# Designing an antibody Fv against a Sulfobacillus monooxygenase

The target is antibiotic biosynthesis monooxygenase from Sulfobacillus.

Target sequence (residues named without a prefix): MVVLTAHYVTRPEDTDAILTDLATMTELVRMHEPGCAEYRVLRRVDQPHELLLYEAYQDQAALEAHSATAYFQEIVLGRIVPRLISRERTLWTVAGDPV

Starting Fv (heavy chain H: and light chain L:, each numbered sequentially): VH: QVQLPESGPRLVKPSETLSLTCSVSGESISSSGKFWTWIRQHPGKGLEWIGNIYSIGITRYSPSLKTRLTISIDTSKNQFYLRLNSATAADTAVYYCARVEYGDEGNSLVVHYKVVWGQGTTVTVSS VL: DIVMTQSPLSLPVTPGEPASISCRSSQSLQASEVNSYLDWYLQKPGQSPQLLIYLNSNRASGVPDRFSGSGSGTYFTLKISRVEAEDVGVYYCMQREQEPYTFGQGTKVEIK

Backbone model:
Amino acid sequence: MVVLTAHYVTRPEDTDAILTDLATMTELVRMHEPGCAEYRVLRRVDQPHELLLYEAYQDQAALEAHSATAYFQEIVLGRIVPRLISRERTLWTVAGDPV
Amino acid sequence: QVQLPESGPRLVKPSETLSLTCSVSGESISSSGKFWTWIRQHPGKGLEWIGNIYSIGITRYSPSLKTRLTISIDTSKNQFYLRLNSATAADTAVYYCARVEYGDEGNSLVVHYKVVWGQGTTVTVSS
Amino acid sequence: DIVMTQSPLSLPVTPGEPASISCRSSQSLQASEVNSYLDWYLQKPGQSPQLLIYLNSNRASGVPDRFSGSGSGTYFTLKISRVEAEDVGVYYCMQREQEPYTFGQGTKVEIK
């Protein structure tokens, strides 16, 4: 299990449009990516323009397949990322899994 | 080097279907991170985006053409297609296919953008 | 639809001199403090369009550094610091802030 978190800081005026695009991403991932176990978009309670994407993939190959999809390229790279104030991606493993 | 020759009939009668093929050479149409597009250029006027297709068959269409428009892909032939029903004189144009690519650089907010255009093919809609 | 308006529509130039083309959008193309969804293309005589500048200010691969883009919001400028004979053709701005993606009407640059 490979876990990715993506911390997006948006301008407040862009947050709703970005959430709409991420809802589209969530549906496309659900429909086309059986290797993605979880794809959740979280909104920070105190700072609602800050988003955390929690993504769980069965293995590294499933994560690479996600990044290679044309819809990830168009929606995330083409529409979302250029609008962000900041983008920070972090890879995790499940704590307690064998090394 | 990637090449994107467009082909199809150069003369289409009004009310008939305009059909074009983009043949991709030099790479697989299923290559990751790429999507495929049609653009046209009207005589003496500017450029108009027609629509995009992803290798998995998902399409996005210009709203003004959507009701007449089908874009499709055949990964086994390394081709994608334009069909525009009920052609009129307003559909007379040079038609281009293109490949669009985005590049991801980790935490960067500047996403690389590359577009490769075909040579274009002229379609005239006339009786 | 976002309407893109270019000025001038015709630009006679002398090689070695600077040139400037403006592009105005009917809506803001601003994505962030540094990014705008505004691209520039050049269509040389007898050729298909080629990308020059993306996201307002980034030169596409192989594009000489005499080309630069600037601007924000609804007003953008393409500058050529020193025009060369090979720079003739029609220049288009294009927005990709929202579908349908739309182009300016073009600026024809030709040697005086």

Every structure and outcome here is a prediction drawn from a computed model of the interface, not a measurement.

## Candidate 1

Problem: L:Glu97 in CDR-L3 forms a salt bridge with Arg83 on a target helix. What follows from swapping L:Glu97 to Leu?

Solution: Predicted affinity is far lower, so the starting design remains the template, the best design so far. The model finds no reliable pose. Leucine cannot pair with arginine, which suggests that the salt bridge matters.

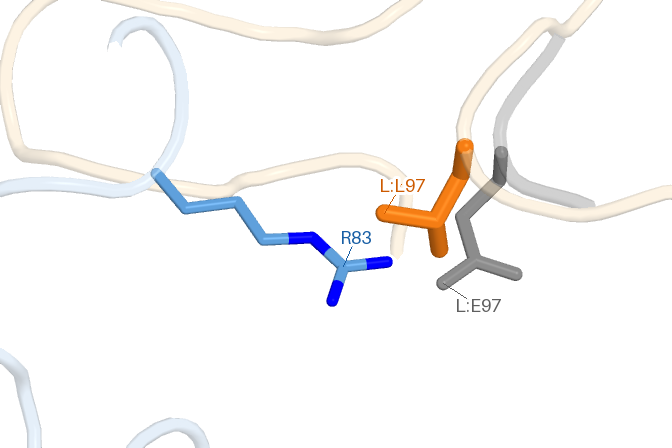
L:Glu97 to Leu beside Arg83, with the old side chain gray, the new one orange and the target blue. Each close-up shows one of several predicted models, with close polar atoms joined by dashes; the description keeps to bonds found in a majority of the models.

## Candidate 2

Problem: L:Ala31 in CDR-L1 hydrogen-bonds through its backbone to Arg11 and rests against Arg83. How does L:Ala31 to Asp fare?

Solution: The candidate is much less likely to bind, by the model, and is dropped. No dependable pose emerges to explain why. Despite the nearby arginines, the site may lack room for a carboxylate and its surrounding water.

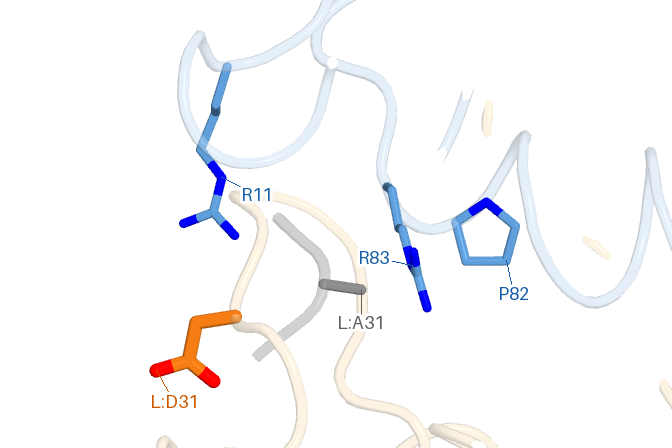
L:Ala31 to Asp, with target residues Arg11, Pro82 and Arg83.

## Candidate 3

Problem: L:Tyr37 in CDR-L1 hydrogen-bonds to the backbone of Gly78 and Arg79 and lies against Pro82 and Arg83. What does L:Tyr37 to Glu do?

Solution: Predicted affinity falls sharply, and the template stays. The Fv cannot be placed with confidence. Glutamate lacks both the broad ring and the hydrogen-bond donor of tyrosine, and its charge probably replaces neither.

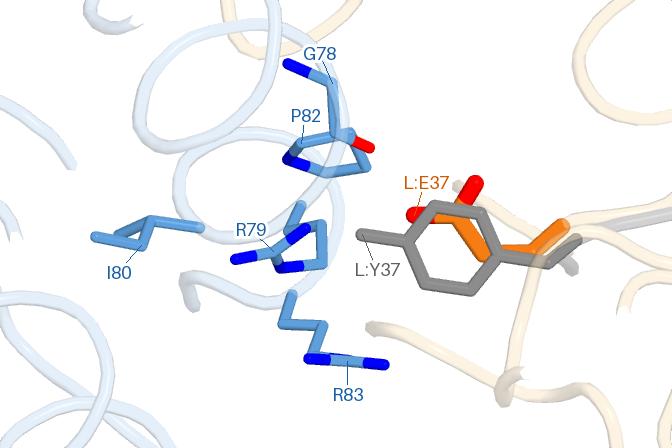
L:Tyr37 to Glu along the target stretch from Gly78 to Arg83.

## Candidate 4

Problem: H:Tyr54 in CDR-H2 touches Ala70, Tyr71 and Glu74, and hydrogen-bonds to Glu74. What is the effect of H:Tyr54 to Met?

Solution: Predicted affinity is about the same, and the swap is not kept. Methionine retains Ala70 and Tyr71 but gives up Glu74. Elsewhere, H:Phe35 settles against Ala70 and H:Leu109 leaves Ile85. Nonpolar packing seems sufficient at H:54.

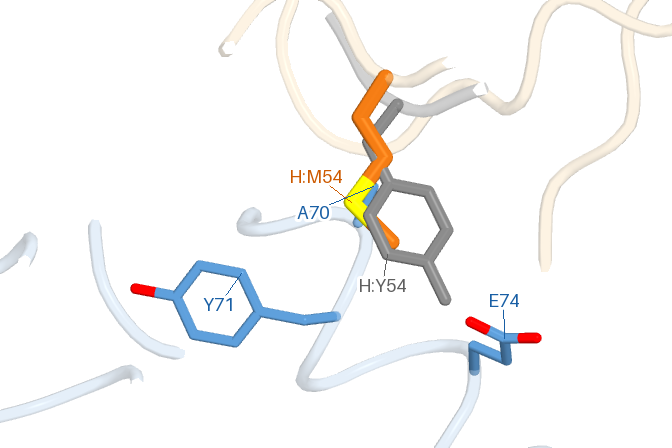
H:Tyr54 to Met, with target residues Ala70, Tyr71 and Glu74.

## Candidate 5

Problem: H:Phe35 in CDR-H1 only grazes Ala70 and Glu74, while H:Ser108 in CDR-H3 only grazes Val81 and Arg87. What happens with H:Phe35 to Ala plus H:Ser108 to Met?

Solution: By the model, binding is far less likely, and neither swap is retained. There is no trustworthy pose. Removing the ring may undermine CDR-H1, or methionine may crowd CDR-H3, but the two effects cannot be separated.

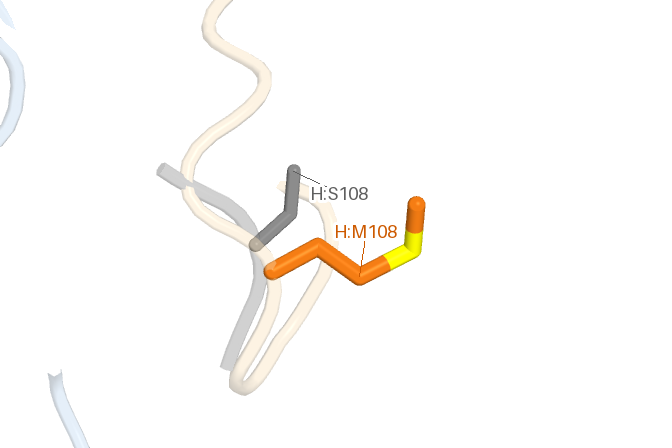
H:Ser108 to Met, with no target residue close enough to be drawn.

## Candidate 6

Problem: H:Tyr102 in CDR-H3 covers the helical residues Gln73, Leu77 and Gly78. How does H:Tyr102 to Ala compare with the template?

Solution: Its predicted affinity is lower, so the template stands. Alanine reaches only Gln73. Other contacts shift, with H:Ile58 meeting His32 and L:Tyr37 trading its Gly78 hydrogen bond for one to Arg83, but these apparently do not repay the loss of the ring's packing.

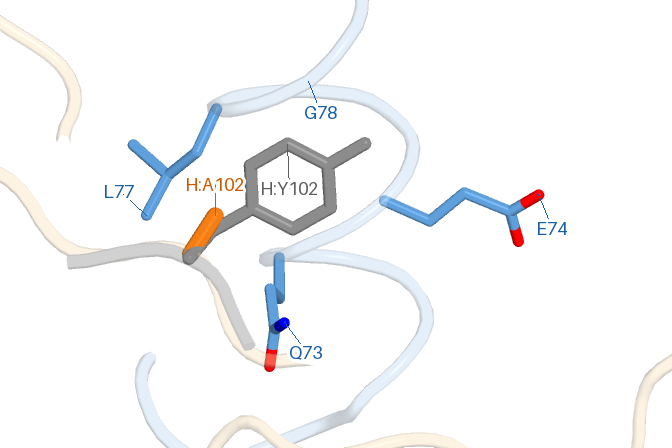
H:Tyr102 to Ala, facing target residues Gln73, Glu74, Leu77 and Gly78.

## Candidate 7

Problem: H:Phe35 makes only glancing contact with Ala70 and Glu74. What comes of H:Phe35 to His?

Solution: Predicted affinity is higher, and this candidate becomes the template. Histidine sits against Glu74, where a polar ring probably suits the carboxylate better than a phenyl group does. More distant shifts may also count: H:Asn107 moves its packing from Arg87 to Arg89, L:Tyr37 hydrogen-bonds to Arg83 instead of Gly78, and H:Leu109 leaves Ile85.

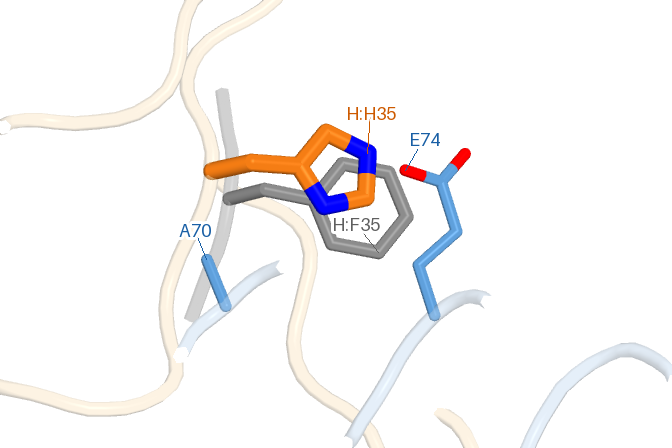
H:Phe35 to His beside target residues Ala70 and Glu74.

## Candidate 8

Problem: H:Tyr54 contacts Ala70 and Tyr71 and hydrogen-bonds to Glu74. L:Tyr37 lies against Arg79, Pro82 and Arg83, hydrogen-bonding to Arg83 and the Arg79 backbone. What results from H:Tyr54 to Phe with L:Tyr37 to Leu?

Solution: The pair has far lower predicted affinity and is set aside. Phenylalanine keeps the old packing and leucine still touches Pro82 and Arg83, but the tyrosines' hydrogen bonds vanish, as does the one from L:Ala31 to Arg11. Since candidate 4 tolerates losing the H:54 hydroxyl, the light-chain swap is the likelier cause, though it is not tested alone.

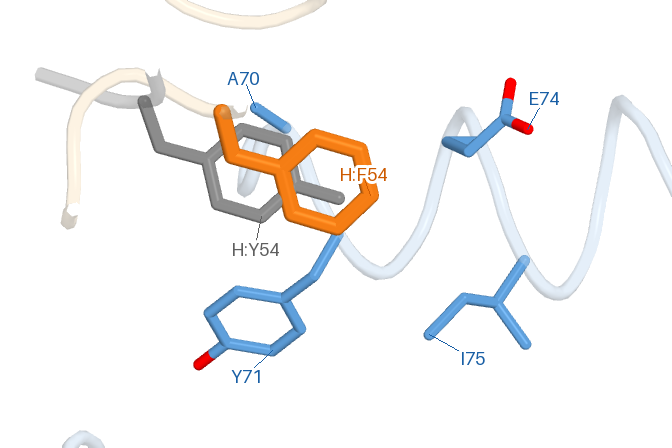
H:Tyr54 to Phe among target residues Ala70, Tyr71, Glu74 and Ile75.

## Candidate 9

Problem: In CDR-H3, H:Asp104 touches Leu77 and forms a salt bridge with Arg87, a strand residue that the H:Gly106 backbone also hydrogen-bonds to. What do H:Asp104 to Gly and H:Gly106 to Glu do together?

Solution: The design is more likely to bind, by the model, and both swaps join H:His35 in the template. H:Glu106 forms a salt bridge with Arg89, and the H:Glu105 backbone takes over hydrogen bonding to Arg87. H:Gly104 scarcely reaches Leu77, while H:Tyr102 loses its packing on Leu77 and L:Tyr37 on Pro82. Glycine may let the loop bend so that the glutamate meets Arg89, but this comparison credits only the pair.

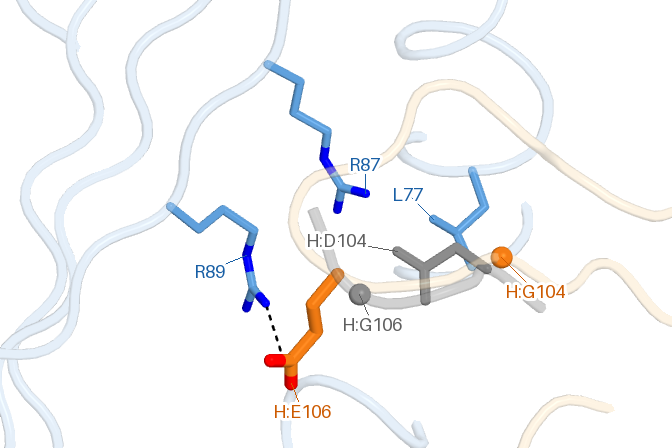
H:Asp104 to Gly and H:Gly106 to Glu, with target residues Leu77, Arg87 and Arg89.

## Candidate 10

Problem: H:Leu109 in CDR-H3 nestles against Val81, Leu84 and Ser86. Where does H:Leu109 to Pro lead?

Solution: Predicted affinity is lower, and leucine stays. Proline touches only Leu84. Also lost are the H:Ser108 backbone hydrogen bond to Arg87, the packing of H:Asn107 against Arg89, and the H:Arg60 salt bridge with Glu74. Proline's short reach and constrained backbone probably spoil the loop's fit along the target strand.

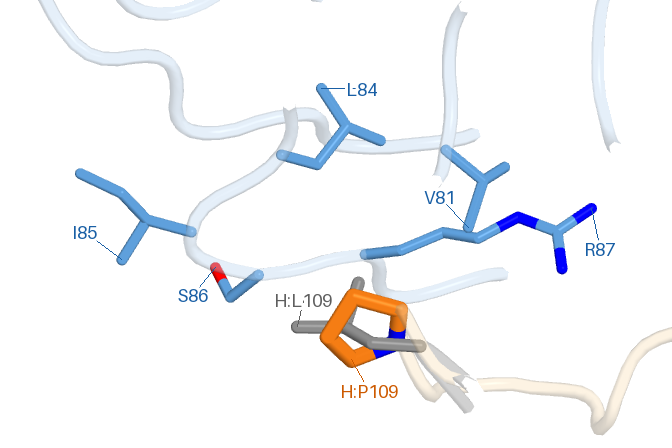
H:Leu109 to Pro near target residues Val81 and Leu84 through Arg87.

## Candidate 11

Problem: L:Arg96 in CDR-L3 just brushes Gly78 and Arg79. What does the charge reversal L:Arg96 to Glu bring?

Solution: Binding is about as likely as before, by the model, so the template is unchanged. Glutamate hardly reaches Arg79, while H:Glu106 gains packing against Arg89. L:96 seems too peripheral for its charge to count for much.

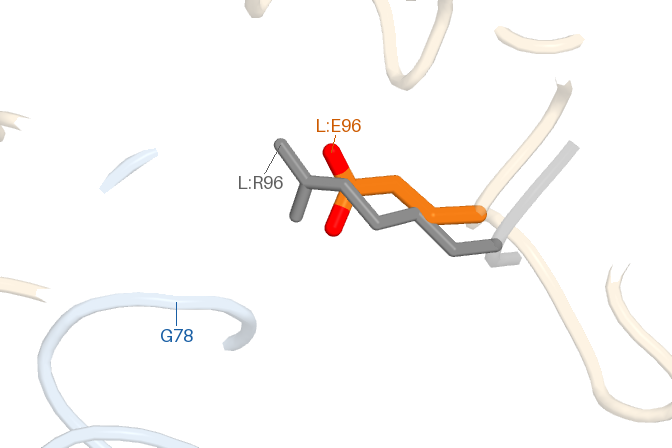
L:Arg96 to Glu near target residue Gly78.

## Candidate 12

Problem: In the current template, L:Ala31 touches Pro82 and Arg83 and keeps its backbone hydrogen bond to Arg11. How does L:Ala31 to Asp fare in this setting?

Solution: Predicted affinity is again far lower, and alanine stays. As in candidate 2, no reliable pose is found. The repeat suggests a local problem, perhaps crowding or repulsion from the target's nearby Glu13.

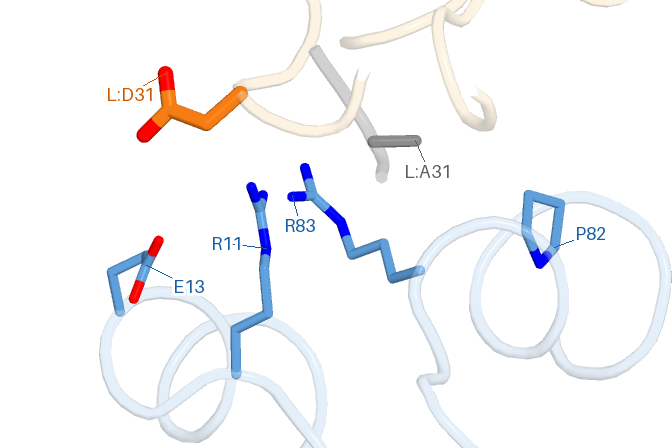
L:Ala31 to Asp laid onto the template's pose, with target residues Arg11, Glu13, Pro82 and Arg83.

## Candidate 13

Problem: H:Glu106 pairs with Arg89, and H:Leu109 contacts Val81, Leu84 and Ser86. What happens when H:Glu106 to Gly accompanies H:Leu109 to Pro?

Solution: The model rates this candidate far less likely to bind, and it is discarded. Its placement on the target is uncertain. Proline alone costs less in candidate 10, which suggests that the Arg89 salt bridge helps hold the loop, at least when proline is present.

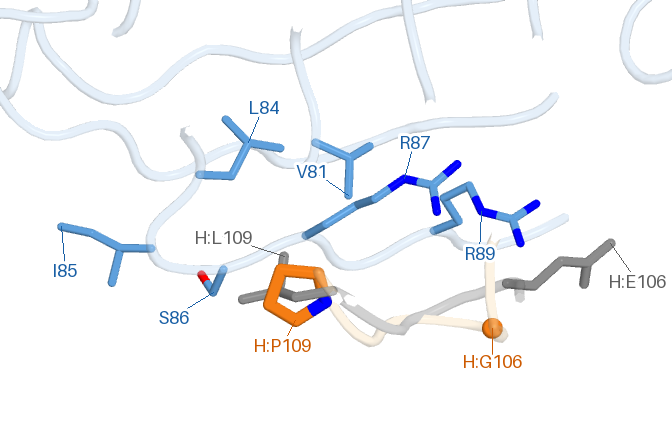
H:Glu106 to Gly and H:Leu109 to Pro, with target residues including Val81, Leu84, Arg87 and Arg89.

## Candidate 14

Problem: H:Tyr54 now rests on Ala70 and Tyr71 and hydrogen-bonds to Glu74. What does H:Tyr54 to Met do on this template?

Solution: This time predicted affinity is higher, and methionine enters the template. It keeps the Ala70 and Tyr71 contacts and drops the hydrogen bond, so the contacts alone do not explain the gain. Possibly, with H:His35 now beside Glu74, a flexible nonpolar chain fits better. The same swap is neutral in candidate 4, so its value appears to depend on the rest of the design.

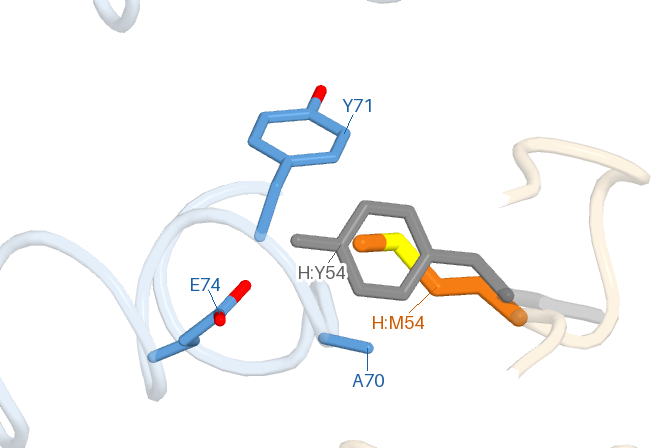
H:Tyr54 to Met beside target residues Ala70, Tyr71 and Glu74.

## Candidate 15

Problem: H:Val111 in CDR-H3 sits against the nonpolar pair Leu77 and Val81. What is the result of H:Val111 to Tyr?

Solution: Predicted affinity is much lower, so valine is kept. Tyrosine leaves both partners and lies against Pro82 instead. The ring is probably too large for the space that valine fills.

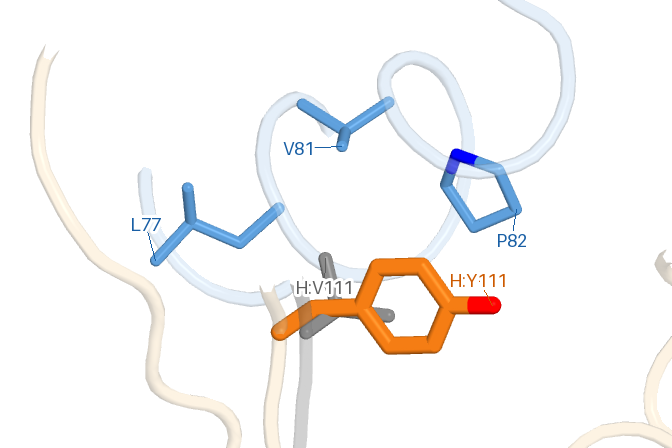
H:Val111 to Tyr, with target residues Leu77, Val81 and Pro82.

## Candidate 16

Problem: H:Gly33 in CDR-H1 shares a backbone-to-backbone hydrogen bond with Ala68, and H:Gly104 lightly touches Leu77. What follows from H:Gly33 to Met plus H:Gly104 to Val?

Solution: Binding becomes far less likely, by the model, and the template holds. Methionine keeps the backbone bond and adds packing against Ala68 and Gln73, while valine meets Leu77. However, H:Glu105 loses its hydrogen bond to Arg87, and H:Asn107 loses its hold on Arg89. Either glycine may permit a loop shape that larger residues resist, and the added packing apparently cannot compensate.

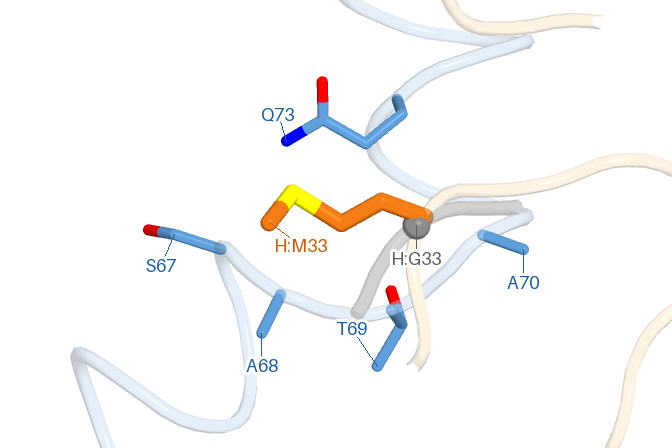
H:Gly33 to Met, with target residues Ser67 through Ala70 and Gln73.

## The final design and what the target wants

The best design is candidate 14, whose predicted affinity is far higher than that of the start and whose interface is modelled with confidence. It carries H:Phe35 to His, H:Tyr54 to Met, H:Asp104 to Gly and H:Gly106 to Glu.

Final sequence: VH: QVQLPESGPRLVKPSETLSLTCSVSGESISSSGKHWTWIRQHPGKGLEWIGNIMSIGITRYSPSLKTRLTISIDTSKNQFYLRLNSATAADTAVYYCARVEYGGEENSLVVHYKVVWGQGTTVTVSS VL: DIVMTQSPLSLPVTPGEPASISCRSSQSLQASEVNSYLDWYLQKPGQSPQLLIYLNSNRASGVPDRFSGSGSGTYFTLKISRVEAEDVGVYYCMQREQEPYTFGQGTKVEIK

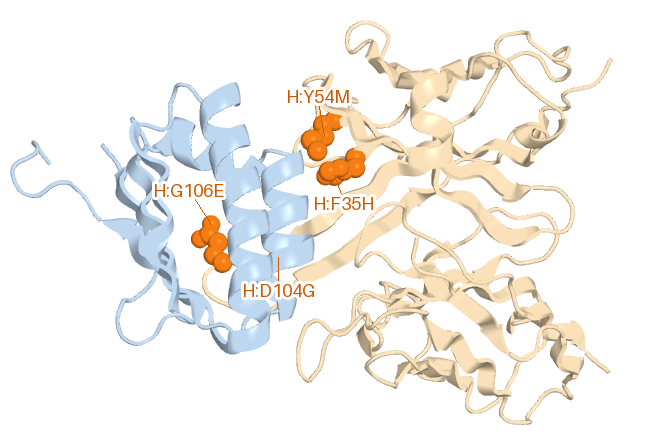
The whole final complex, with the target pale blue, the binder pale orange and the side chains that differ from the start as orange spheres.

Around Ala70, Tyr71 and Glu74, the predictions favor a polar ring at H:35 and a flexible nonpolar chain at H:54. In the modelled complex, H:Ile56 and H:Ile58 cover His32 and Tyr71, while H:Arg60 pairs with Glu74.

In CDR-H3, they favor an aromatic ring at H:102, leucine at H:109 and compact valine at H:111. Glycine at H:104 together with glutamate at H:106 suits the target strand, giving a salt bridge to Arg89 alongside backbone hydrogen bonds to Arg87. Around Arg79 to Arg83, they favor a small residue at L:31, tyrosine at L:37 and an acid at L:97.

The predictions disfavor acids at L:31 or L:37 despite the neighboring arginines, as well as leucine at L:97, alanine at H:102, proline at H:109, a bulky ring at H:111, and enlarging H:Gly33 and H:Gly104 together.